# Interface mutations in a minibinder against an Entotheonella protein

A phenylalanine near the target's C-terminus marked the binding site, lying on a strand that paired with a strand of an 86-residue minibinder. The target was the organic solvent tolerance-like N-terminal domain-containing protein from Entotheonella. All structures and binding effects were computed rather than measured, and are at best plausible estimates.

Target sequence: MTFDRQTQTFLFQERVRVRRCDMTILCDRLRVFNDSAGQHVERLLFTGNVRMEQGARRVTAERAEYFDAEQKLILTGNPKAWDIEEQNELTGEEIVVFLEEDKMFVKQAHVRFHPRQQPSESP

Starting binder: MKTIKDLQTKKIWVDEDGDIQMDFPSDMTEEQIEELFERFDEILELMGKEPGNLYAEPGENNYLRVVQIPPGMPYKEFLKRRRAEQ

Structure prediction before any mutation:
């Protein structure tokens, strides 16, 4: 960990792991931006082989930016999302994850749906 | 009578593994996204299958909103409830 006096940020490098409740984010490099008082994290910047896990949900990307006020994570650089219990897969130019609401927004999306057998008889 | 081949387009098709592939370019209108999901529903009916736990719909600013279907809820029941929420 190093402190950058010019930007007033903390930098973590090599096999970075961040945990919050049921969420884990792994990456090569993390930069931490605190509020002006230095008391609370306002923003996190994850770069390099970003991987996020939350319950069954998985997301990978080259870059992710976390905004504490919105409880929001924005993933870019070939973002890909899936669920380990389902075979559906989601990719796009950008994936926005709202951590408290379990919803995602995807720009320029491509979705692969793995159909599953209906519980009732076929037509 | 329509077949799965008749329903396929450049933006929706069934691959060799039986998965449904769908493209949502950022310039699609809400009406175009809805039409694509109408095709998706018809393909599922012909296959006699359901999607997994993932549902997608138009979002703000040319984003696709992705929501999780509650565990154990059949797809048709989920669609019925969302339509009633108008």
């Amino acid at each position: 960990m190093t402190f950058d006096r010019q930007t007033q940020t903390f930098l973590f490098q090599e096999r970075v792991r961040v945990r919050r409740c049921d969420m884990t984010i792994l990456c090569d490099r993390l930069r931490v931006f605190n509020d002006s008082a230095g008391q609370h994290v306002e923003r996190l910047l994850f770069t390099g082989n970003v991987r996020m896990e939350q319950g069954a949900r998985r997301v990978t990307a080259e870059r992710a930016e976390y905004f504490d006020a919105e409880q929001k994570l924005i993933l870019t650089g070939n973002p890909k999302a899936w669920d380990i219990e389902e075979q559906n897969e989601l990719t796009g130019e950008e994936i926005v994850v709202f951590l408290e609401e379990d919803k995602m927004f995807v720009k320029q999306a491509h979705v692969r749906f793995h159909p599953r057998q209906q519980p009732s008889e076929s037509p | 009578m329509k077949t799965i081949k008749d329903l396929q387009t450049k933006k929706i098709w069934v691959d060799e593994d039986g998965d449904i592939q769908m493209d949502f370019p950022s310039d699609m209108t809400e009406e175009q996204i809805e039409e694509l999901f109408e095709r998706f529903d018809e393909i599922l009916e012909l296959m006699g299958k359901e999607p997994g736990n993932l549902y997608a719909e138009p979002g703000e600013n040319n984003y696709l909103r992705v929501v999780q279907i509650p565990p154990g809820m059949p797809y048709k029941e989920f669609l019925k409830r969302r339509r009633a929420e108008q």

Binder strand 2 ran along target residues Ala109 to Phe113, while binder strand 4 paired with target Met104 and Val106. Each candidate was made from, and compared with, the reference: the best design up to that point.

## Strands 2 and 4 and the loop after helix 1

Once I20F was in the sequence, predicted affinity was far lower. Ile20, on binder strand 2, had made a backbone hydrogen bond with target Phe113 and rested against Pro115. The candidate could not be placed reliably, possibly because the larger ring did not fit beside the paired strands.

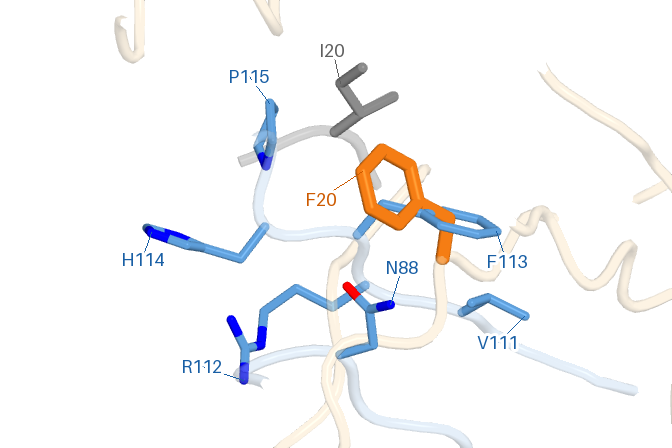
I20F is overlaid on the earlier pose near target Phe113 and Pro115, with the old side chain gray, the new one orange and target residues blue. Here and below, any dashes link polar atoms that lie close in one sampled model; the discussion ignores those that don't recur across predictions.

The D19M/Q21M/F40T candidate was predicted to bind less avidly than the reference. The strand 2 methionines preserved packing but gave up Asp19's salt bridge to target Arg112, its hydrogen bond to His114, and Gln21's hydrogen bond to target His110. On binder helix 1, the small Thr40 lost Phe40's contact with target Phe113. Any of these losses might have outweighed new hydrogen bonds to target Gln117 and Gln118.

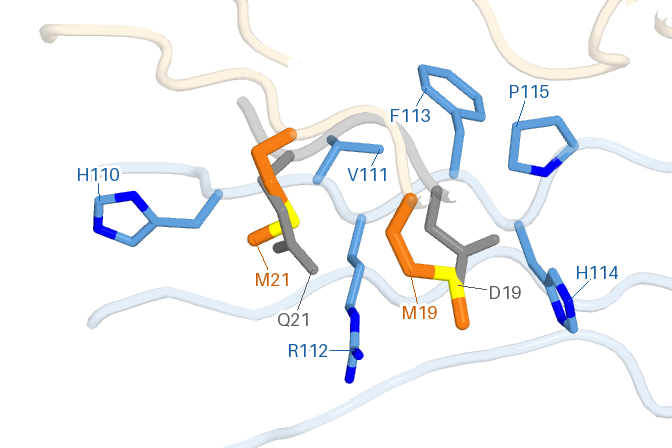
D19M and Q21M are shown beside target His110, Arg112 and His114.

The R65Q candidate's affinity was estimated to be close to that of the reference, and the mutation was not kept. Either side chain on binder strand 4 lay against target Phe105, suggesting that this contact needed no positive charge, although binder Val66 stopped packing against target Met104.

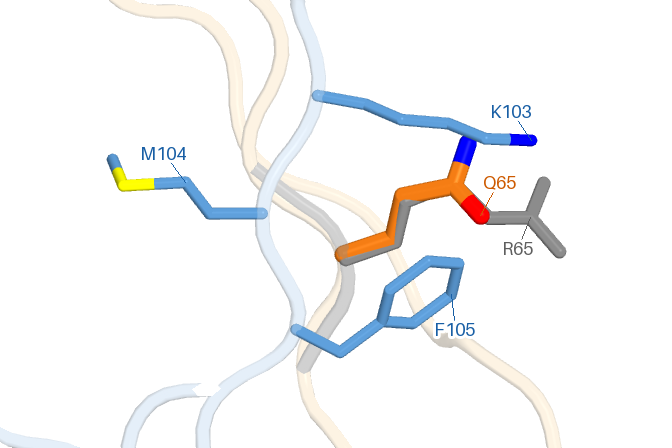
R65Q is shown with target Lys103, Met104 and Phe105.

With Q21L/E50A/G52F in place, affinity was predicted to fall. In the binder loop, Ala50 kept the backbone bond to target Arg116, and Phe52 added packing against target Asn88 and Phe113. However, Leu21 could not hydrogen-bond to target His110, which also lost its contacts with binder Trp13 and Met22. The new packing may not have compensated for this loosening.

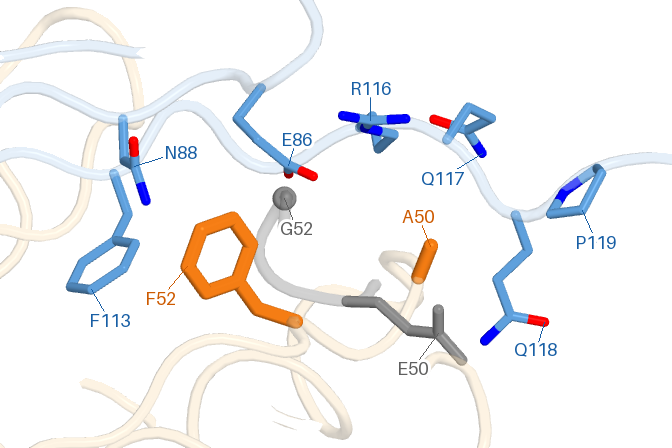
E50A and G52F are shown near target Asn88, Phe113 and Arg116.

## Around target Val111 and Phe113

The F40R candidate was expected to bind about as well as the reference, which stayed unchanged. Binder Arg40 still touched target Phe113, plausibly through its long aliphatic stem. Elsewhere, a hydrogen bond to target Gln117 appeared, while packing against target Asn88 and Met104 was lost.

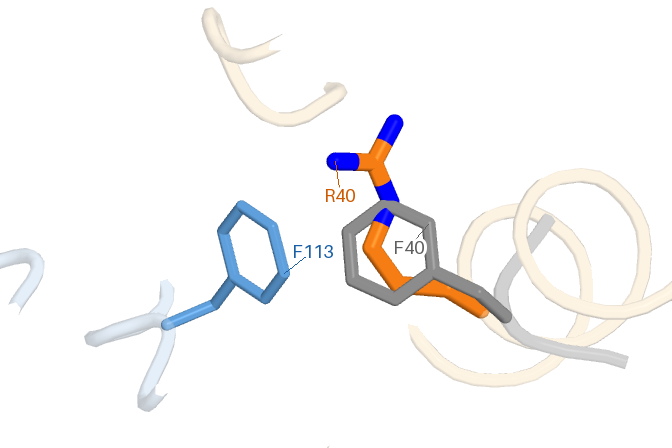
F40R is shown beside target Phe113.

The A56I candidate's affinity was estimated to be higher than that of the reference. Ala56, on binder strand 3, had made no persistent target contact, whereas isoleucine reached target Val111. The branched side chain probably extended the hydrophobic interface, even though binder Leu64 lost contact with target Ala109. This candidate became the reference.

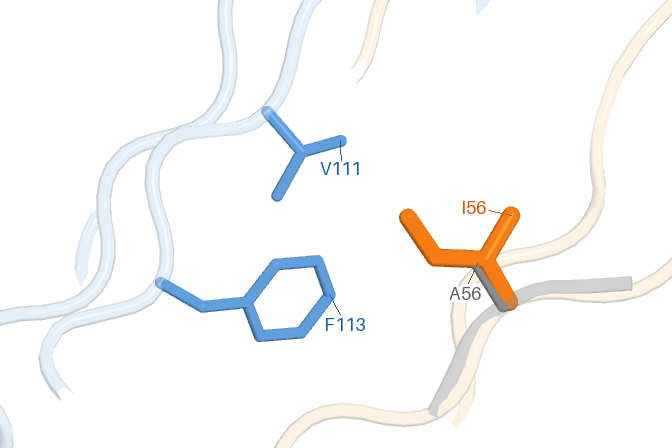
A56I is shown with target Val111 and Phe113.

Once F40R was added to this new reference, predicted affinity was lower. Binder Arg40 again lay against target Phe113, so the contacts did not explain the decline. Its charge may have been less welcome with Ile56 in the same hydrophobic patch.

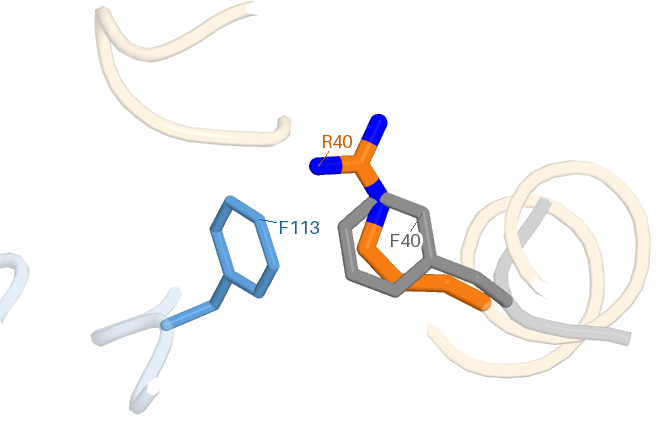
F40R in the Ile56 background is shown beside target Phe113.

## Along the target's C-terminal segment

The G48E/K49R/E50Q candidate was predicted to bind far less avidly than the reference. In this binder loop, Lys49 had lain against target Pro115 and Arg116, while Glu50 had formed a backbone bond with Arg116 and touched target Gln118 and Pro119. None of the replacements held a lasting contact. Losing the flexible glycine may have reshaped the loop, but that mutation was not tested alone.

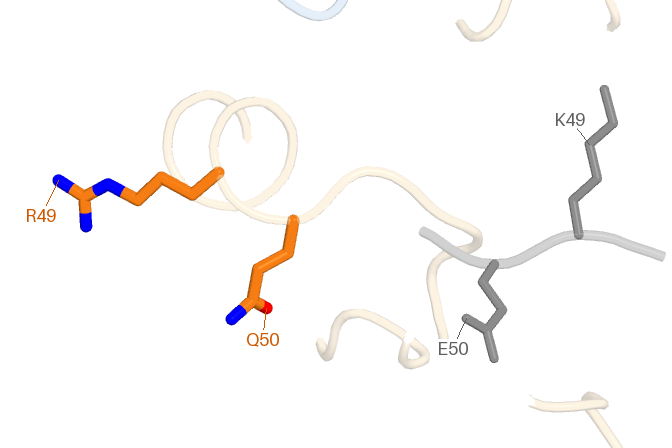
K49R and E50Q are shown with the old binder overlaid on the new pose and no target residue close enough to draw.

The F40Y candidate's affinity was estimated to be far below that of the reference. Tyrosine added only a hydroxyl to the binder ring that had met target Phe113, yet no dependable binding pose emerged. The rigid ring may have forced this polar group into nonpolar surroundings, whereas a flexible arginine could turn its tip away.

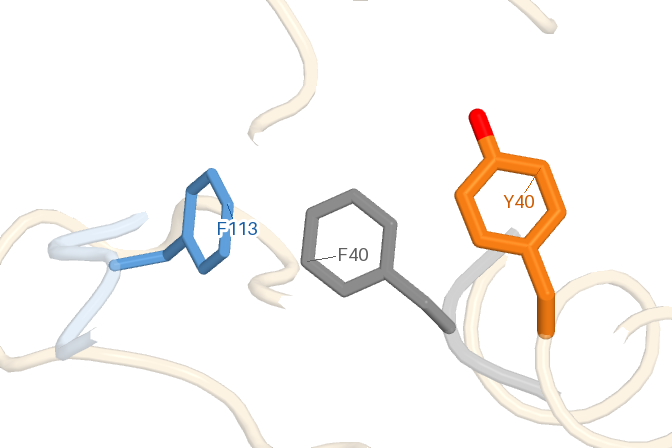
F40Y is overlaid on the earlier pose beside target Phe113.

With D23H/F24N/N53H in the sequence, predicted affinity dropped sharply. Phe24, on binder strand 2, had paired with the backbone of target Ala109 and covered Ala109 and Val111. Binder Asp23 had only grazed the target, and Asn53, in a binder loop, had touched target Glu86. Replacing the hydrophobic Phe24 with a small amide was a plausible cause, but the modelled complex was too uncertain to confirm this.

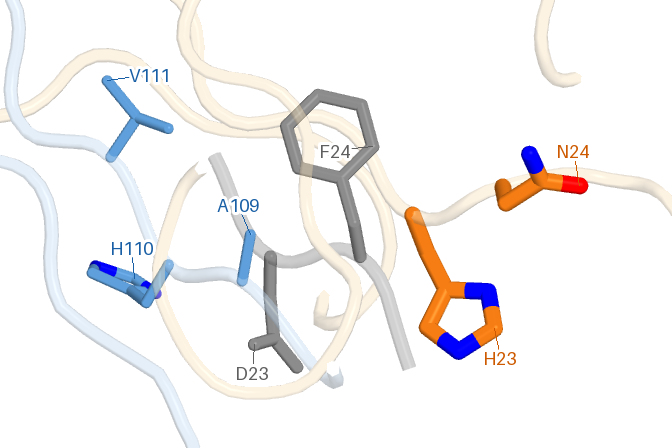
D23H and F24N are overlaid on the earlier pose near target Ala109, His110 and Val111.

The M22L candidate was expected to bind about as well as the reference and was not retained. On binder strand 2, leucine preserved methionine's backbone hydrogen bonds to target His110 and Val111 and its packing against Phe113. A hydrophobic side chain of similar size apparently sufficed.

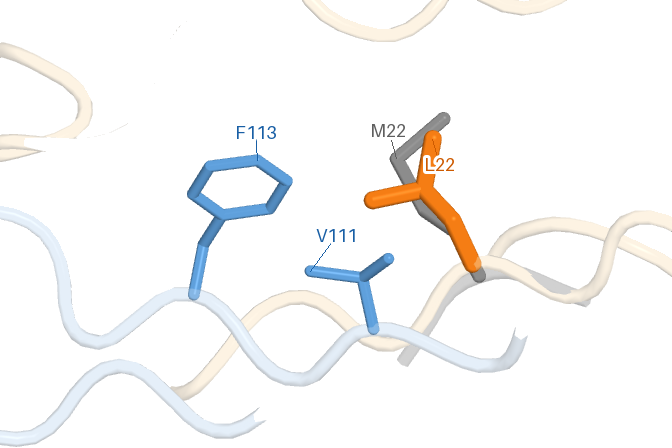
M22L is shown with target Val111 and Phe113.

The D19N candidate's affinity was estimated to be much lower than that of the reference. Binder Asp19 had contacted target Arg112, Phe113 and His114, but asparagine made no stable contact and the binder shifted. Because the two side chains are nearly the same shape, the charge pairing with Arg112 probably helped to position strand 2. The milder decline of the Met19 candidate suggested that packing, or its accompanying mutations, could partly compensate.

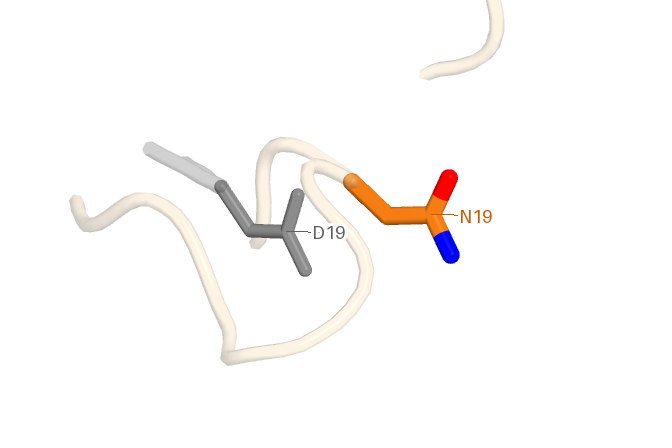
D19N is shown with the old binder overlaid on the new pose and no target residue within drawing range.

## The binder's strands and helices

Once N53A/L54F/I56Y was introduced, predicted affinity was lower. Binder Ala53 still touched target Glu86. On strand 3, Phe54 met target Asp83 instead of Leu54's partners Asn88 and Phe113, while binder Tyr56 reached target Phe113 as well as Val111. Trading a hydrophobic partner for an acidic one at position 54 may have been costly, as might crowding by the new rings.

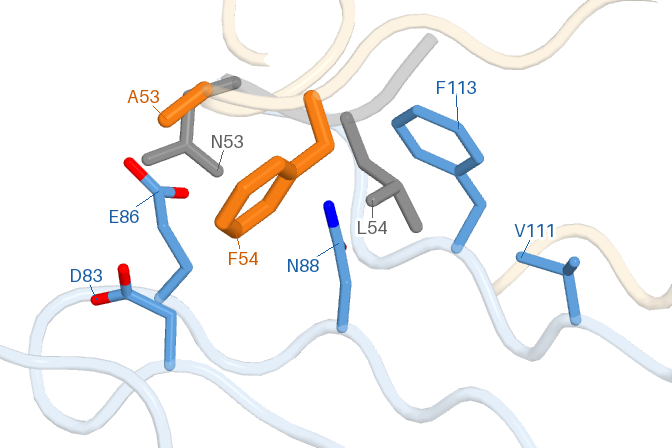
N53A and L54F are shown near target Asp83, Glu86, Asn88 and Phe113.

The I20R candidate was predicted to bind far less avidly than the reference. No trustworthy pose was obtained when a long, charged side chain replaced the binder isoleucine against target Pro115. Together with I20F, this suggested a need for a compact hydrophobic residue, whose β-branching may also have supported strand 2.

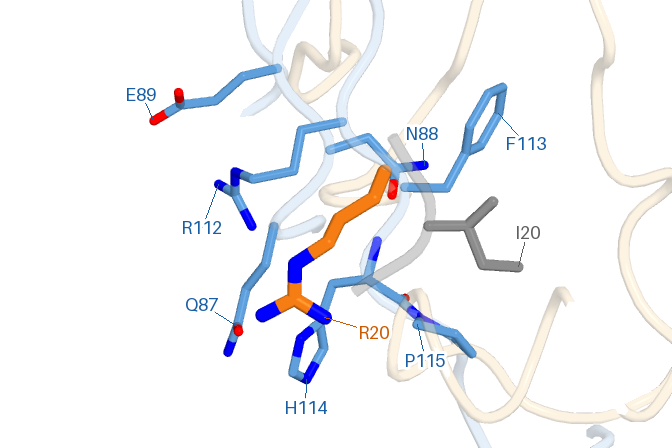
I20R is overlaid on the earlier pose near target Asn88, Phe113 and Pro115.

The Q21E/R65Q/L79K candidate's affinity was estimated to exceed that of the reference, and all three mutations were carried forward. Binder Glu21 kept the hydrogen bond to target His110 and the packing against Arg112, now placing a negative charge beside that arginine. Binder Gln65 still met target Phe105, and position 79, on helix 2, made no lasting target contact before or after. Since R65Q had earlier seemed neutral, charge complementarity at position 21 was a reasonable explanation, but it could not be separated from the other changes.

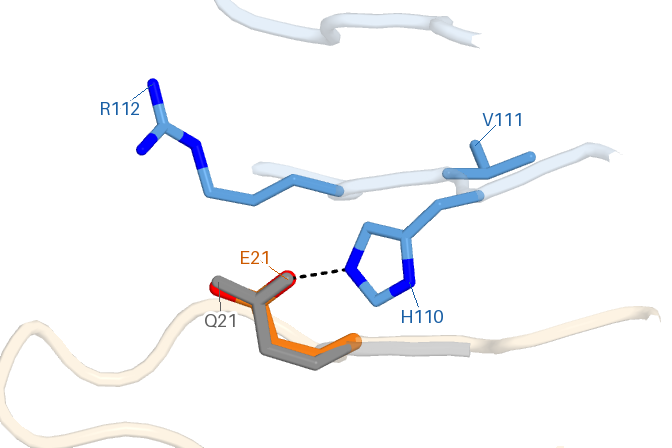
Q21E is shown with target His110, Val111 and Arg112.

With F37Y/G72N/E85Q in place, affinity was predicted to be far lower. Binder Phe37 (helix 1), Gly72 (a loop) and Glu85 (helix 2) had no persistent target contacts, yet the candidate could not be positioned with confidence. The contacts offered no explanation, though the binder's own fold may have been disturbed.

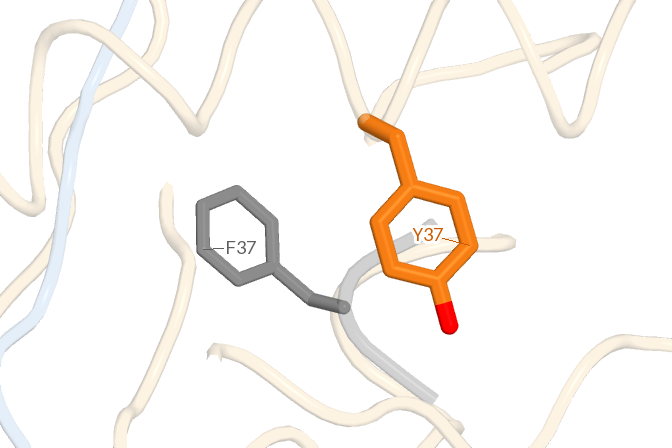
F37Y is overlaid on the earlier pose, with no target residue near enough to draw.

The F37Y/G72N/R81K candidate was expected to bind much less avidly than the reference. These binder positions, including 81 on helix 2, had no stable target contact before or after mutation. Nevertheless the pose moved, separating binder Ile20 from target Pro115, and binder Pro51 from target Asn88 and Phe113. The recurrence of F37Y and G72N suggested an indirect structural cost from one or both.

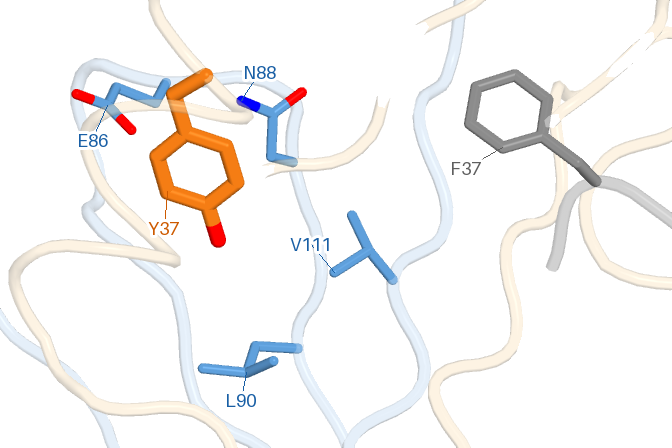
F37Y is shown with the old binder overlaid on the new pose, alongside target Glu86, Asn88, Leu90 and Val111.

## The interface as a whole

The best design overall carried Q21E/A56I/R65Q/L79K. It was predicted to bind better than the starting binder, and its interface was modelled with confidence.

Final binder: MKTIKDLQTKKIWVDEDGDIEMDFPSDMTEEQIEELFERFDEILELMGKEPGNLYIEPGENNYLQVVQIPPGMPYKEFKKRRRAEQ

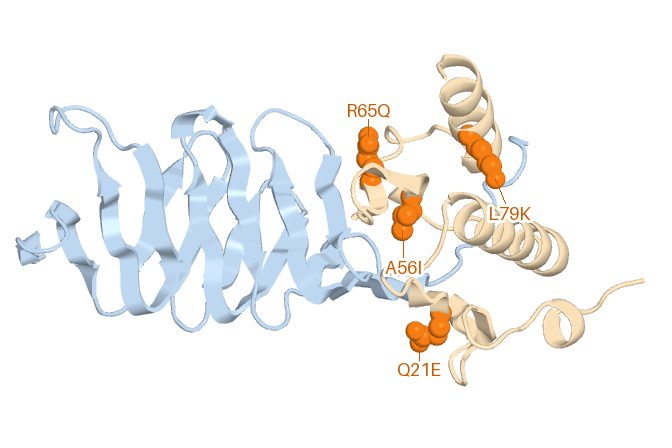
The final complex is shown with the target pale blue, the binder pale orange and side chains that differ from the start as orange spheres.

The predictions favored a binder that paired its backbone with the target at Ala109 to Phe113 and at Met104 to Val106, and that surrounded target Val111 and Phe113 with hydrophobic side chains. On the binder, this meant isoleucine at 56, phenylalanine at 40 and probably 24, and methionine or leucine at 22, with the compact Ile20 against target Pro115. Facing target His110 and Arg112, they favored aspartate at 19 and a hydrogen-bonding, perhaps acidic, residue at 21. On binder strand 4, position 65 accepted arginine or glutamine, while Tyr63, Leu64 and Val66 made contacts that were never tested by mutation.

The predictions disfavored bulky or charged residues at binder position 20, removal of the charge at 19, and tyrosine at 40, as well as arginine there once Ile56 was present. Less specifically, because the mutations came in groups, they argued against remodelling binder loop 48–50, placing aromatic rings at both 54 and 56, or combining F37Y with G72N.